The target was a protein containing an N-acetyltransferase domain. Its binding site lay in the N-terminal part of the chain and was formed mainly by helices and adjoining loops. The binder was a three-helix minibinder of 71 residues.

Target sequence: MYLTTERLKINRLHNTDWPLFQRLHQDPRTMEWIGDVPDDDDLQQRFTSRLAPWLKTSFHMLCVVLTVKATGEAIGMMGVNAEWKPYAQAEIGYTLLPHVCGQGYGSEALAAVCDFLLNECEFHKLKASVVEGNWASRRILEKNGFLLEGTLRDNYLLRGEWVNDWVFGRLNARA

Starting binder sequence: MTETQKEFIEDAINMAEVVVPVGLKDLGWVYNFLQAAVDQAASDEAKEYYSVFAKAFSETLKRLLEEKAAQ

In silico complex, binder last:
């Protein structure tokens, strides 16, 4: 799987991407809205599992790296959890390095990944969850045709505090 | 060989290269992944892709372990 946009190359996670994977998962700034920083053993297991071959029927996360074409800099990742059975649904998440936020890269990457999932893979529905208050991520989803479907109260603990999740969905237009 | 088969072979090599240096603690995950993937495969084509992965992974793993033992 290989995607391009105006400014980005989007490639599957490769074993040489370990330093980027560490930066994105061990920096409290990138994990602010996602979860607690994992320990090294847990992070290594996540990395290894995301190297496994992926088909739309897979249970493990598809992980892609976002790279700026002009500079060659890897700036973030996107993950997809496929739920092909029984209803052809997929959940999407993304994380960018702090210094590149606010430049439209997240929206640009999400558009390309959504196109792949809806048109090439033929998923019926895409889903995303965002911690309540993360307006930057919510804006990215809304720009990409996701609609707010609800708020899950006290949905999980984030750094010892119960947080609400905004739940978003986007239906395949060909449905 | 199809493009998907080439990708599965490349993925197998990449995973074996990670599993060997880390001391093989992830090897159990790989075998569980393969068992589940074959059991859940919806088509003979998908089963073939996982068979191609399994073969390439095993061959690469054997080669890397032999190289490590020879050092």

The site comprised target residues Arg12 to Asn15 and Trp18, a helical face bearing Gln44, Gln45, Phe47, Thr48, Ser49 and Leu51, and a loop from Ala52 to His60. Each candidate carried one binder mutation and was compared with the working design, the best sequence at that point. All structures and binding effects were computed rather than measured.

## Candidate 1: Lys25 to His

The binder bearing Lys25 to His was predicted to bind far worse than the starting design. Lys25, in the loop after the binder's first helix, had formed a salt bridge with target Asp41. Histidine is shorter and mostly uncharged, so it probably could not sustain that pairing. The variant had no reliably modelled complex, and lysine was retained.

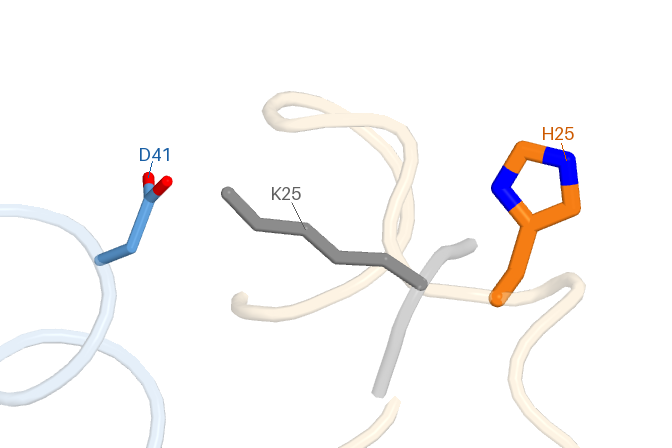
Lys25 to His is overlaid on the earlier pose, with the old side chain in gray, the new one in orange and target Asp41 in blue. In every panel, a dashed line is a polar contact in that particular model; the text goes by what most predictions agree on, which may be fewer bonds.

## Candidate 2: Ala37 to Asn

Ala37 to Asn, when placed in the working design, shifted predicted binding favorably. Neither residue at this second-helix position made a consistent contact with the target, so the contacts did not explain the gain. The mutation was carried forward.

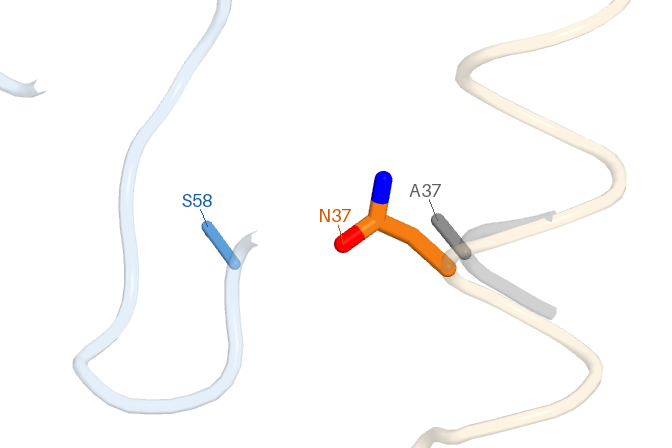
Ala37 to Asn is shown with target Ser58.

## Candidate 3: Gln40 to Ile

Gln40 to Ile was computed to be strongly unfavorable for binding. Gln40, in the binder's second helix, had rested against target Phe59, whereas the variant could not be placed with confidence. Although more hydrophobic, isoleucine branches close to the backbone and may have lacked the reach and flexibility to meet the ring. Glutamine was kept.

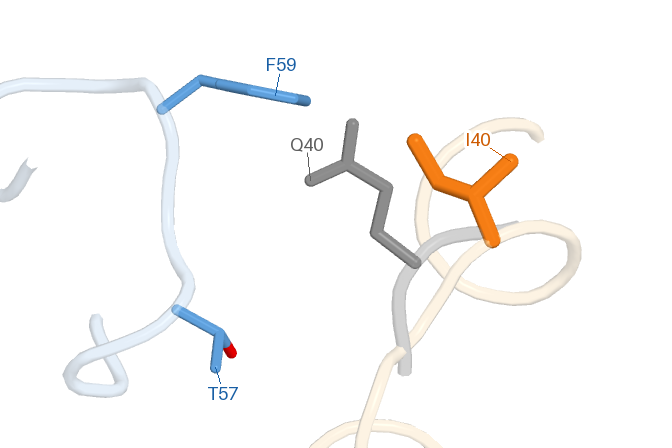
Gln40 to Ile is overlaid on the earlier pose beside target Thr57 and Phe59.

## Candidate 4: Lys25 to Asn

In the modelled complex, Lys25 to Asn was a strongly affinity-reducing change and was not adopted. Binder Lys25 had both packed against target Asp41 and paired with its charge, and no dependable binding mode emerged with asparagine. As with histidine, the result suggested a need for a long, positively charged side chain.

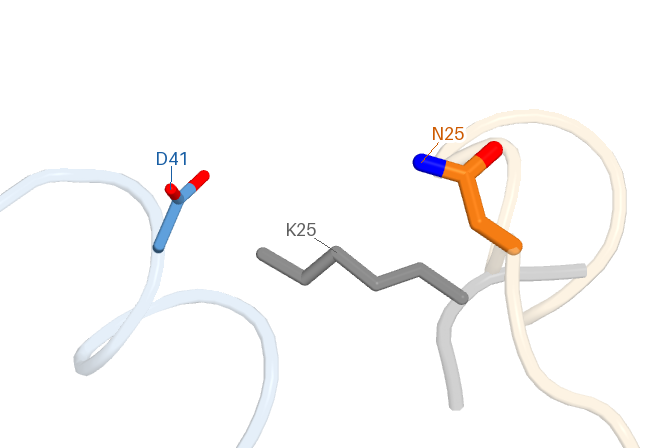
Lys25 to Asn is overlaid on the earlier pose beside target Asp41.

## Candidate 5: Gln40 to Val

The binder with Gln40 to Val was predicted to underperform the working design by a wide margin. Glutamine had contacted target Phe59, but with valine the binder's placement was uncertain. Valine shares isoleucine's β-branching and is shorter still, supporting the inference that hydrophobicity could not substitute for shape here. Glutamine again stayed.

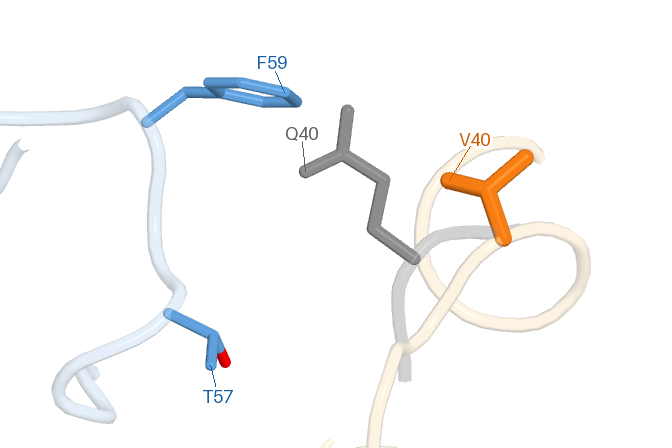
Gln40 to Val is overlaid on the earlier pose with target Thr57 and Phe59.

## Candidate 6: Phe8 to Val

The binder bearing Phe8 to Val was expected to hold the target less well than the working design. Phe8, in the binder's first helix, had packed against target Pro53 and Leu55, while valine made no lasting contact, probably because it was too short. Binder Tyr49 took up contact with both residues, and binder Met15 lost its contact with target Leu51. The rearrangement apparently did not compensate for the missing ring, and phenylalanine was retained.

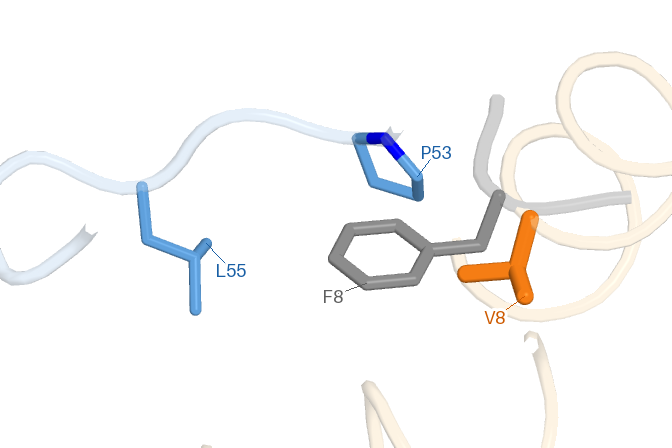
Phe8 to Val is shown with target Pro53 and Leu55.

## Candidate 7: Asn14 to Asp

Introducing Asn14 to Asp shifted computed binding unfavorably. Asn14, in the binder's first helix, had hydrogen-bonded to target His14 and packed against both His14 and Asn15. Aspartate kept the hydrogen bond and the Asn15 contact but lost the packing on His14. Because the two side chains are similar in size, the added charge or the missing amide donor may have been responsible. The mutation was set aside.

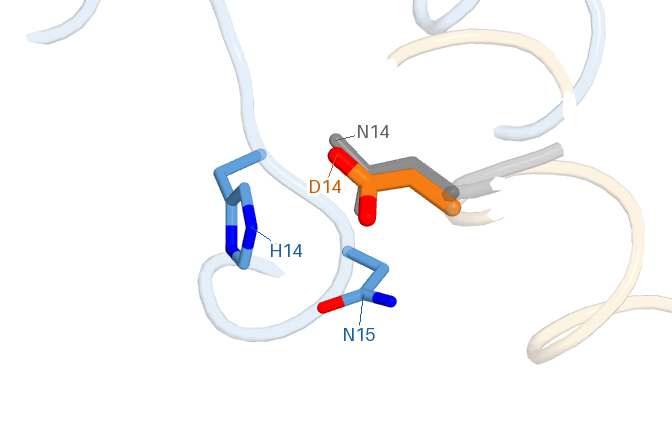
Asn14 to Asp is shown with target His14 and Asn15.

## Candidate 8: Trp29 to Thr

Trp29 to Thr was highly unfavorable for predicted binding. Trp29, in the binder's second helix, had lain against target Ser49, Ala52 and His60, and no credible complex was obtained with threonine. The small side chain presumably could not cover the surface spanned by the indole. Tryptophan was kept.

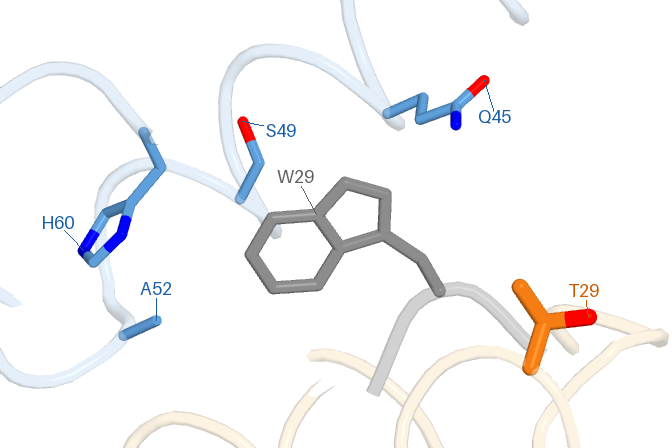
Trp29 to Thr is overlaid on the earlier pose with target Gln45, Ser49, Ala52 and His60.

## Candidate 9: Met15 to Trp

Met15 to Trp sharply reduced the predicted affinity of the complex and was not carried forward. From the binder's first helix, Met15 had fitted against target Thr48, Leu51 and Ala52. The variant had no well-defined position on the target. A rigid, bulky indole was probably too large for a space that accommodated flexible methionine.

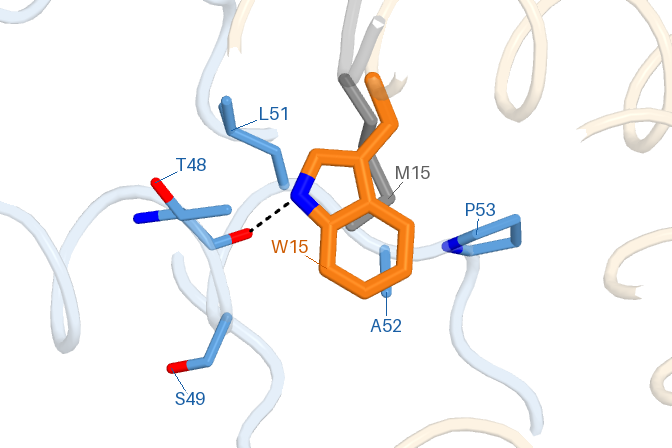
Met15 to Trp is shown with target Thr48, Ser49, Leu51, Ala52 and Pro53.

## Candidate 10: Phe33 to Trp

The binder with Phe33 to Trp underperformed the working design in predicted binding. Tryptophan preserved this second-helix position's packing on target Ala52, Pro53 and His60 and added a hydrogen bond to His60, while binder Asp26 gained contact with target Gln45. These gains did not account for the decline, though the larger ring may have fitted less comfortably. Phenylalanine was retained.

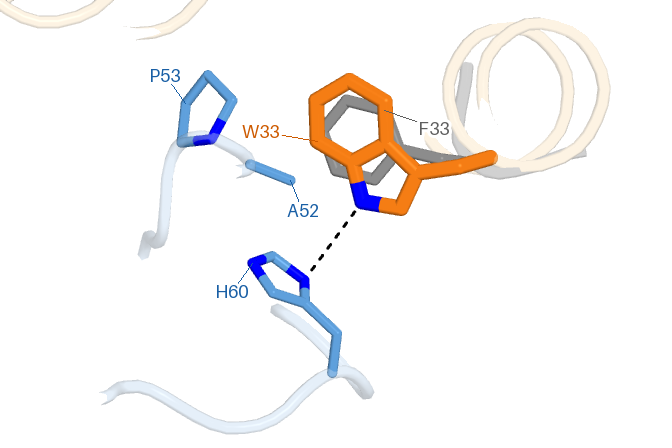
Phe33 to Trp is shown with target Ala52, Pro53 and His60.

## Candidate 11: Asp11 to Met

The binder bearing Asp11 to Met was predicted to bind more tightly than the working design. Asp11, in the binder's first helix, had formed a salt bridge with target Arg12 and packed against target Pro53. Methionine kept only the proline contact. A nonpolar side chain may have suited that ring better, and the salt bridge may not have repaid the cost of removing water from the charges. The mutation joined Asn37 in the working design.

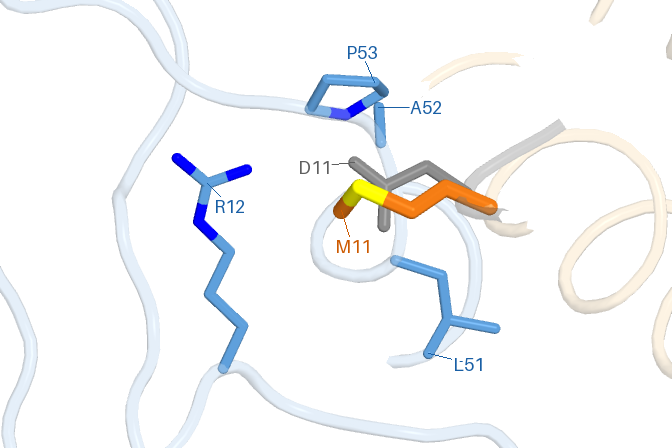
Asp11 to Met is shown with target Arg12, Leu51, Ala52 and Pro53.

## Candidate 12: Trp29 to Thr

Trp29 to Thr, placed in the working design that now carried Met11, caused a large unfavorable shift in computed binding. Here the binder's tryptophan had contacted target Gln45, Thr48 and Ser49, and threonine again left the complex unresolved. The large ring thus appeared to matter even when its neighbors differed, and it was kept.

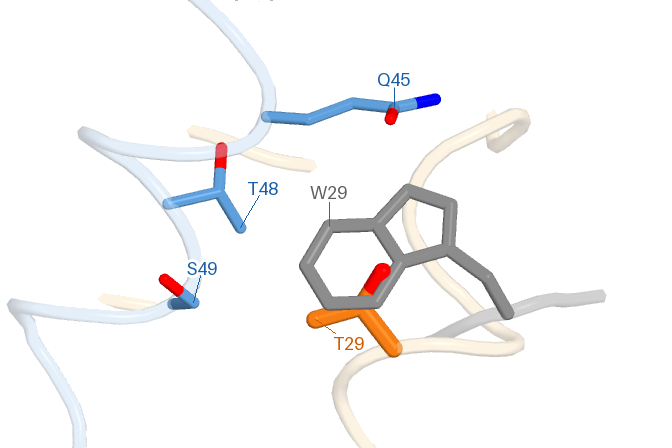
Trp29 to Thr is shown with target Gln45, Thr48 and Ser49.

## Candidate 13: Val18 to Ala

Val18 to Ala was predicted to be strongly favorable for binding. Val18, in the binder's first helix, had packed against target Asn15, Phe47 and Leu51, which alanine only grazed. However, binder Asn14 gained hydrogen bonds to the side chain and backbone of target Asn15, and binder Val22 gained contact with target Trp18. Removing bulk may have let the helix settle closer, and alanine's greater helix propensity may also have helped. The mutation was carried forward.

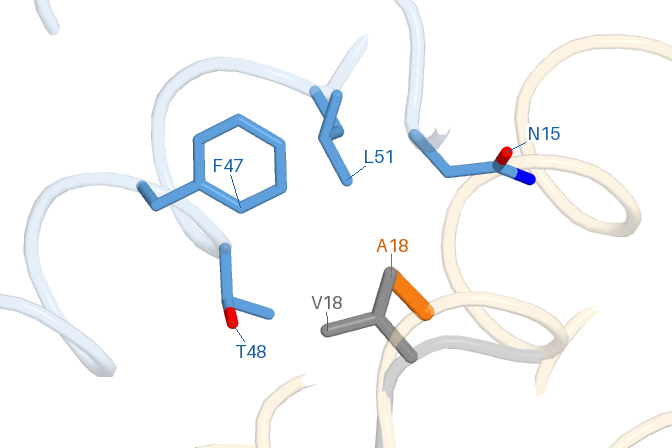
Val18 to Ala is shown with target Asn15, Phe47, Thr48 and Leu51.

## Candidate 14: Leu24 to Ile

For the modelled complex, Leu24 to Ile was an approximately affinity-neutral change. Leu24, in the binder's first loop, had touched target Gln44, Gln45 and Thr48, whereas isoleucine reached only Thr48. The glutamine contacts from this position therefore seemed to contribute little. With no clear gain, leucine remained.

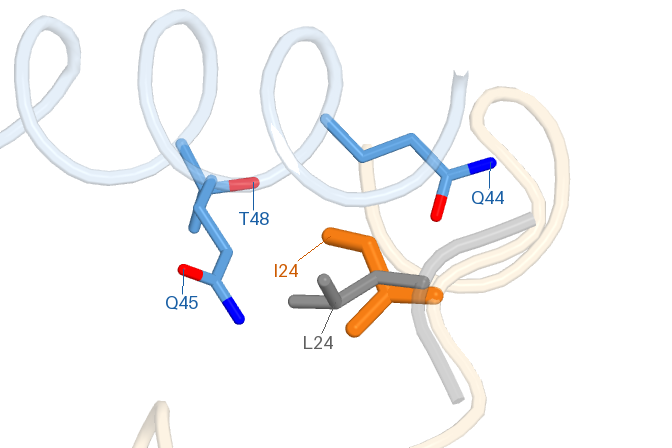
Leu24 to Ile is shown with target Gln44, Gln45 and Thr48.

## Candidate 15: Val22 to Trp

The binder with Val22 to Trp fell far short of the working design in predicted binding. Val22, late in the binder's first helix, had packed against target Trp18, Gln44 and Phe47, with its backbone hydrogen-bonded to Gln44. The variant adopted a different pose, in which the new tryptophan met target Leu55. The indole probably could not fit the original space, and valine was retained.

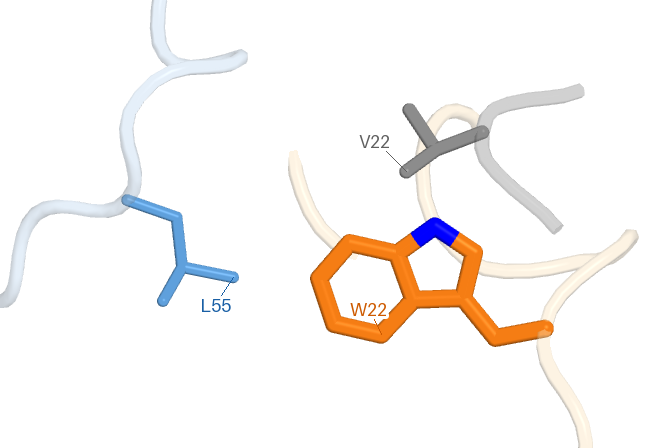
Val22 to Trp is shown with target Leu55, with the earlier binder overlaid on the new pose.

## Candidate 16: Trp29 to Tyr

The binder bearing Trp29 to Tyr was computed to bind much more weakly than the working design. Tryptophan had covered target Gln45, Thr48 and Ser49, while the tyrosine variant gave no trustworthy arrangement. Together with the threonine results, this suggested that the indole's size and shape mattered beyond aromatic character alone. Tryptophan was kept.

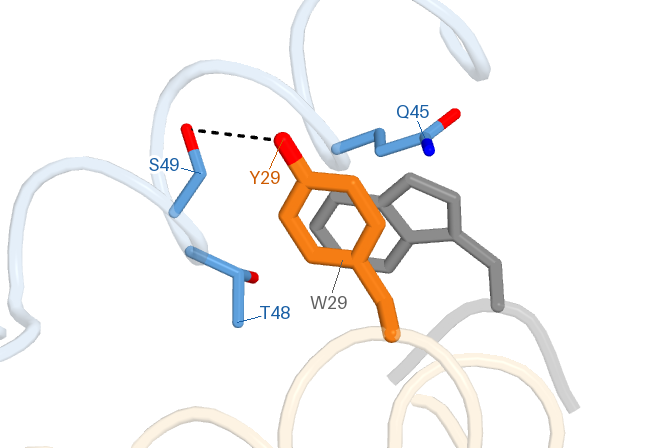
Trp29 to Tyr is shown with target Gln45, Thr48 and Ser49.

## Final design and interface preferences

The best design was candidate 13, which combined Ala37 to Asn, Asp11 to Met and Val18 to Ala. It was predicted to bind far better than the starting design, and its interface was modelled with confidence.

Final binder sequence: MTETQKEFIEMAINMAEAVVPVGLKDLGWVYNFLQANVDQAASDEAKEYYSVFAKAFSETLKRLLEEKAAQ

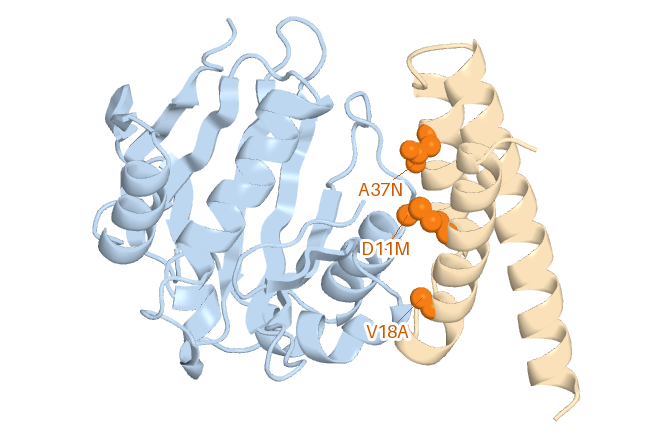
The final complex is shown with the target in pale blue, the binder in pale orange and the side chains that differ from the start as orange spheres.

On the binder's first helix, the predictions favored nonpolar side chains of well-matched size: Phe8 against target Pro53 and Leu55, Met11 against Pro53, and flexible Met15 against Thr48, Leu51 and Ala52. They also favored a small Ala18, a compact Val22 beside target Trp18 and Phe47, and a neutral amide at position 14 to hydrogen-bond with target His14 and Asn15.

On the second helix, the predictions favored Trp29 across the target's helical face, with Phe33, Asn37 and Gln40 around target Phe59. In the final model Asn37 also hydrogen-bonded to target His60, although it had shown no consistent contact when introduced. In the binder's loop, position 24 accepted leucine or isoleucine, and lysine was preferred at 25, even though its salt bridge was not among the final contacts. Binder Tyr50 and Phe53 also packed against target Pro53 but were not varied.

The predictions disfavored tryptophan at binder positions 15, 22 and 33, smaller side chains at 8 and 29, β-branched residues at 40, shorter neutral residues at 25, and aspartate at 11 or 14. Overall, they favored side chains that fitted the available space over those that merely added bulk or another polar contact.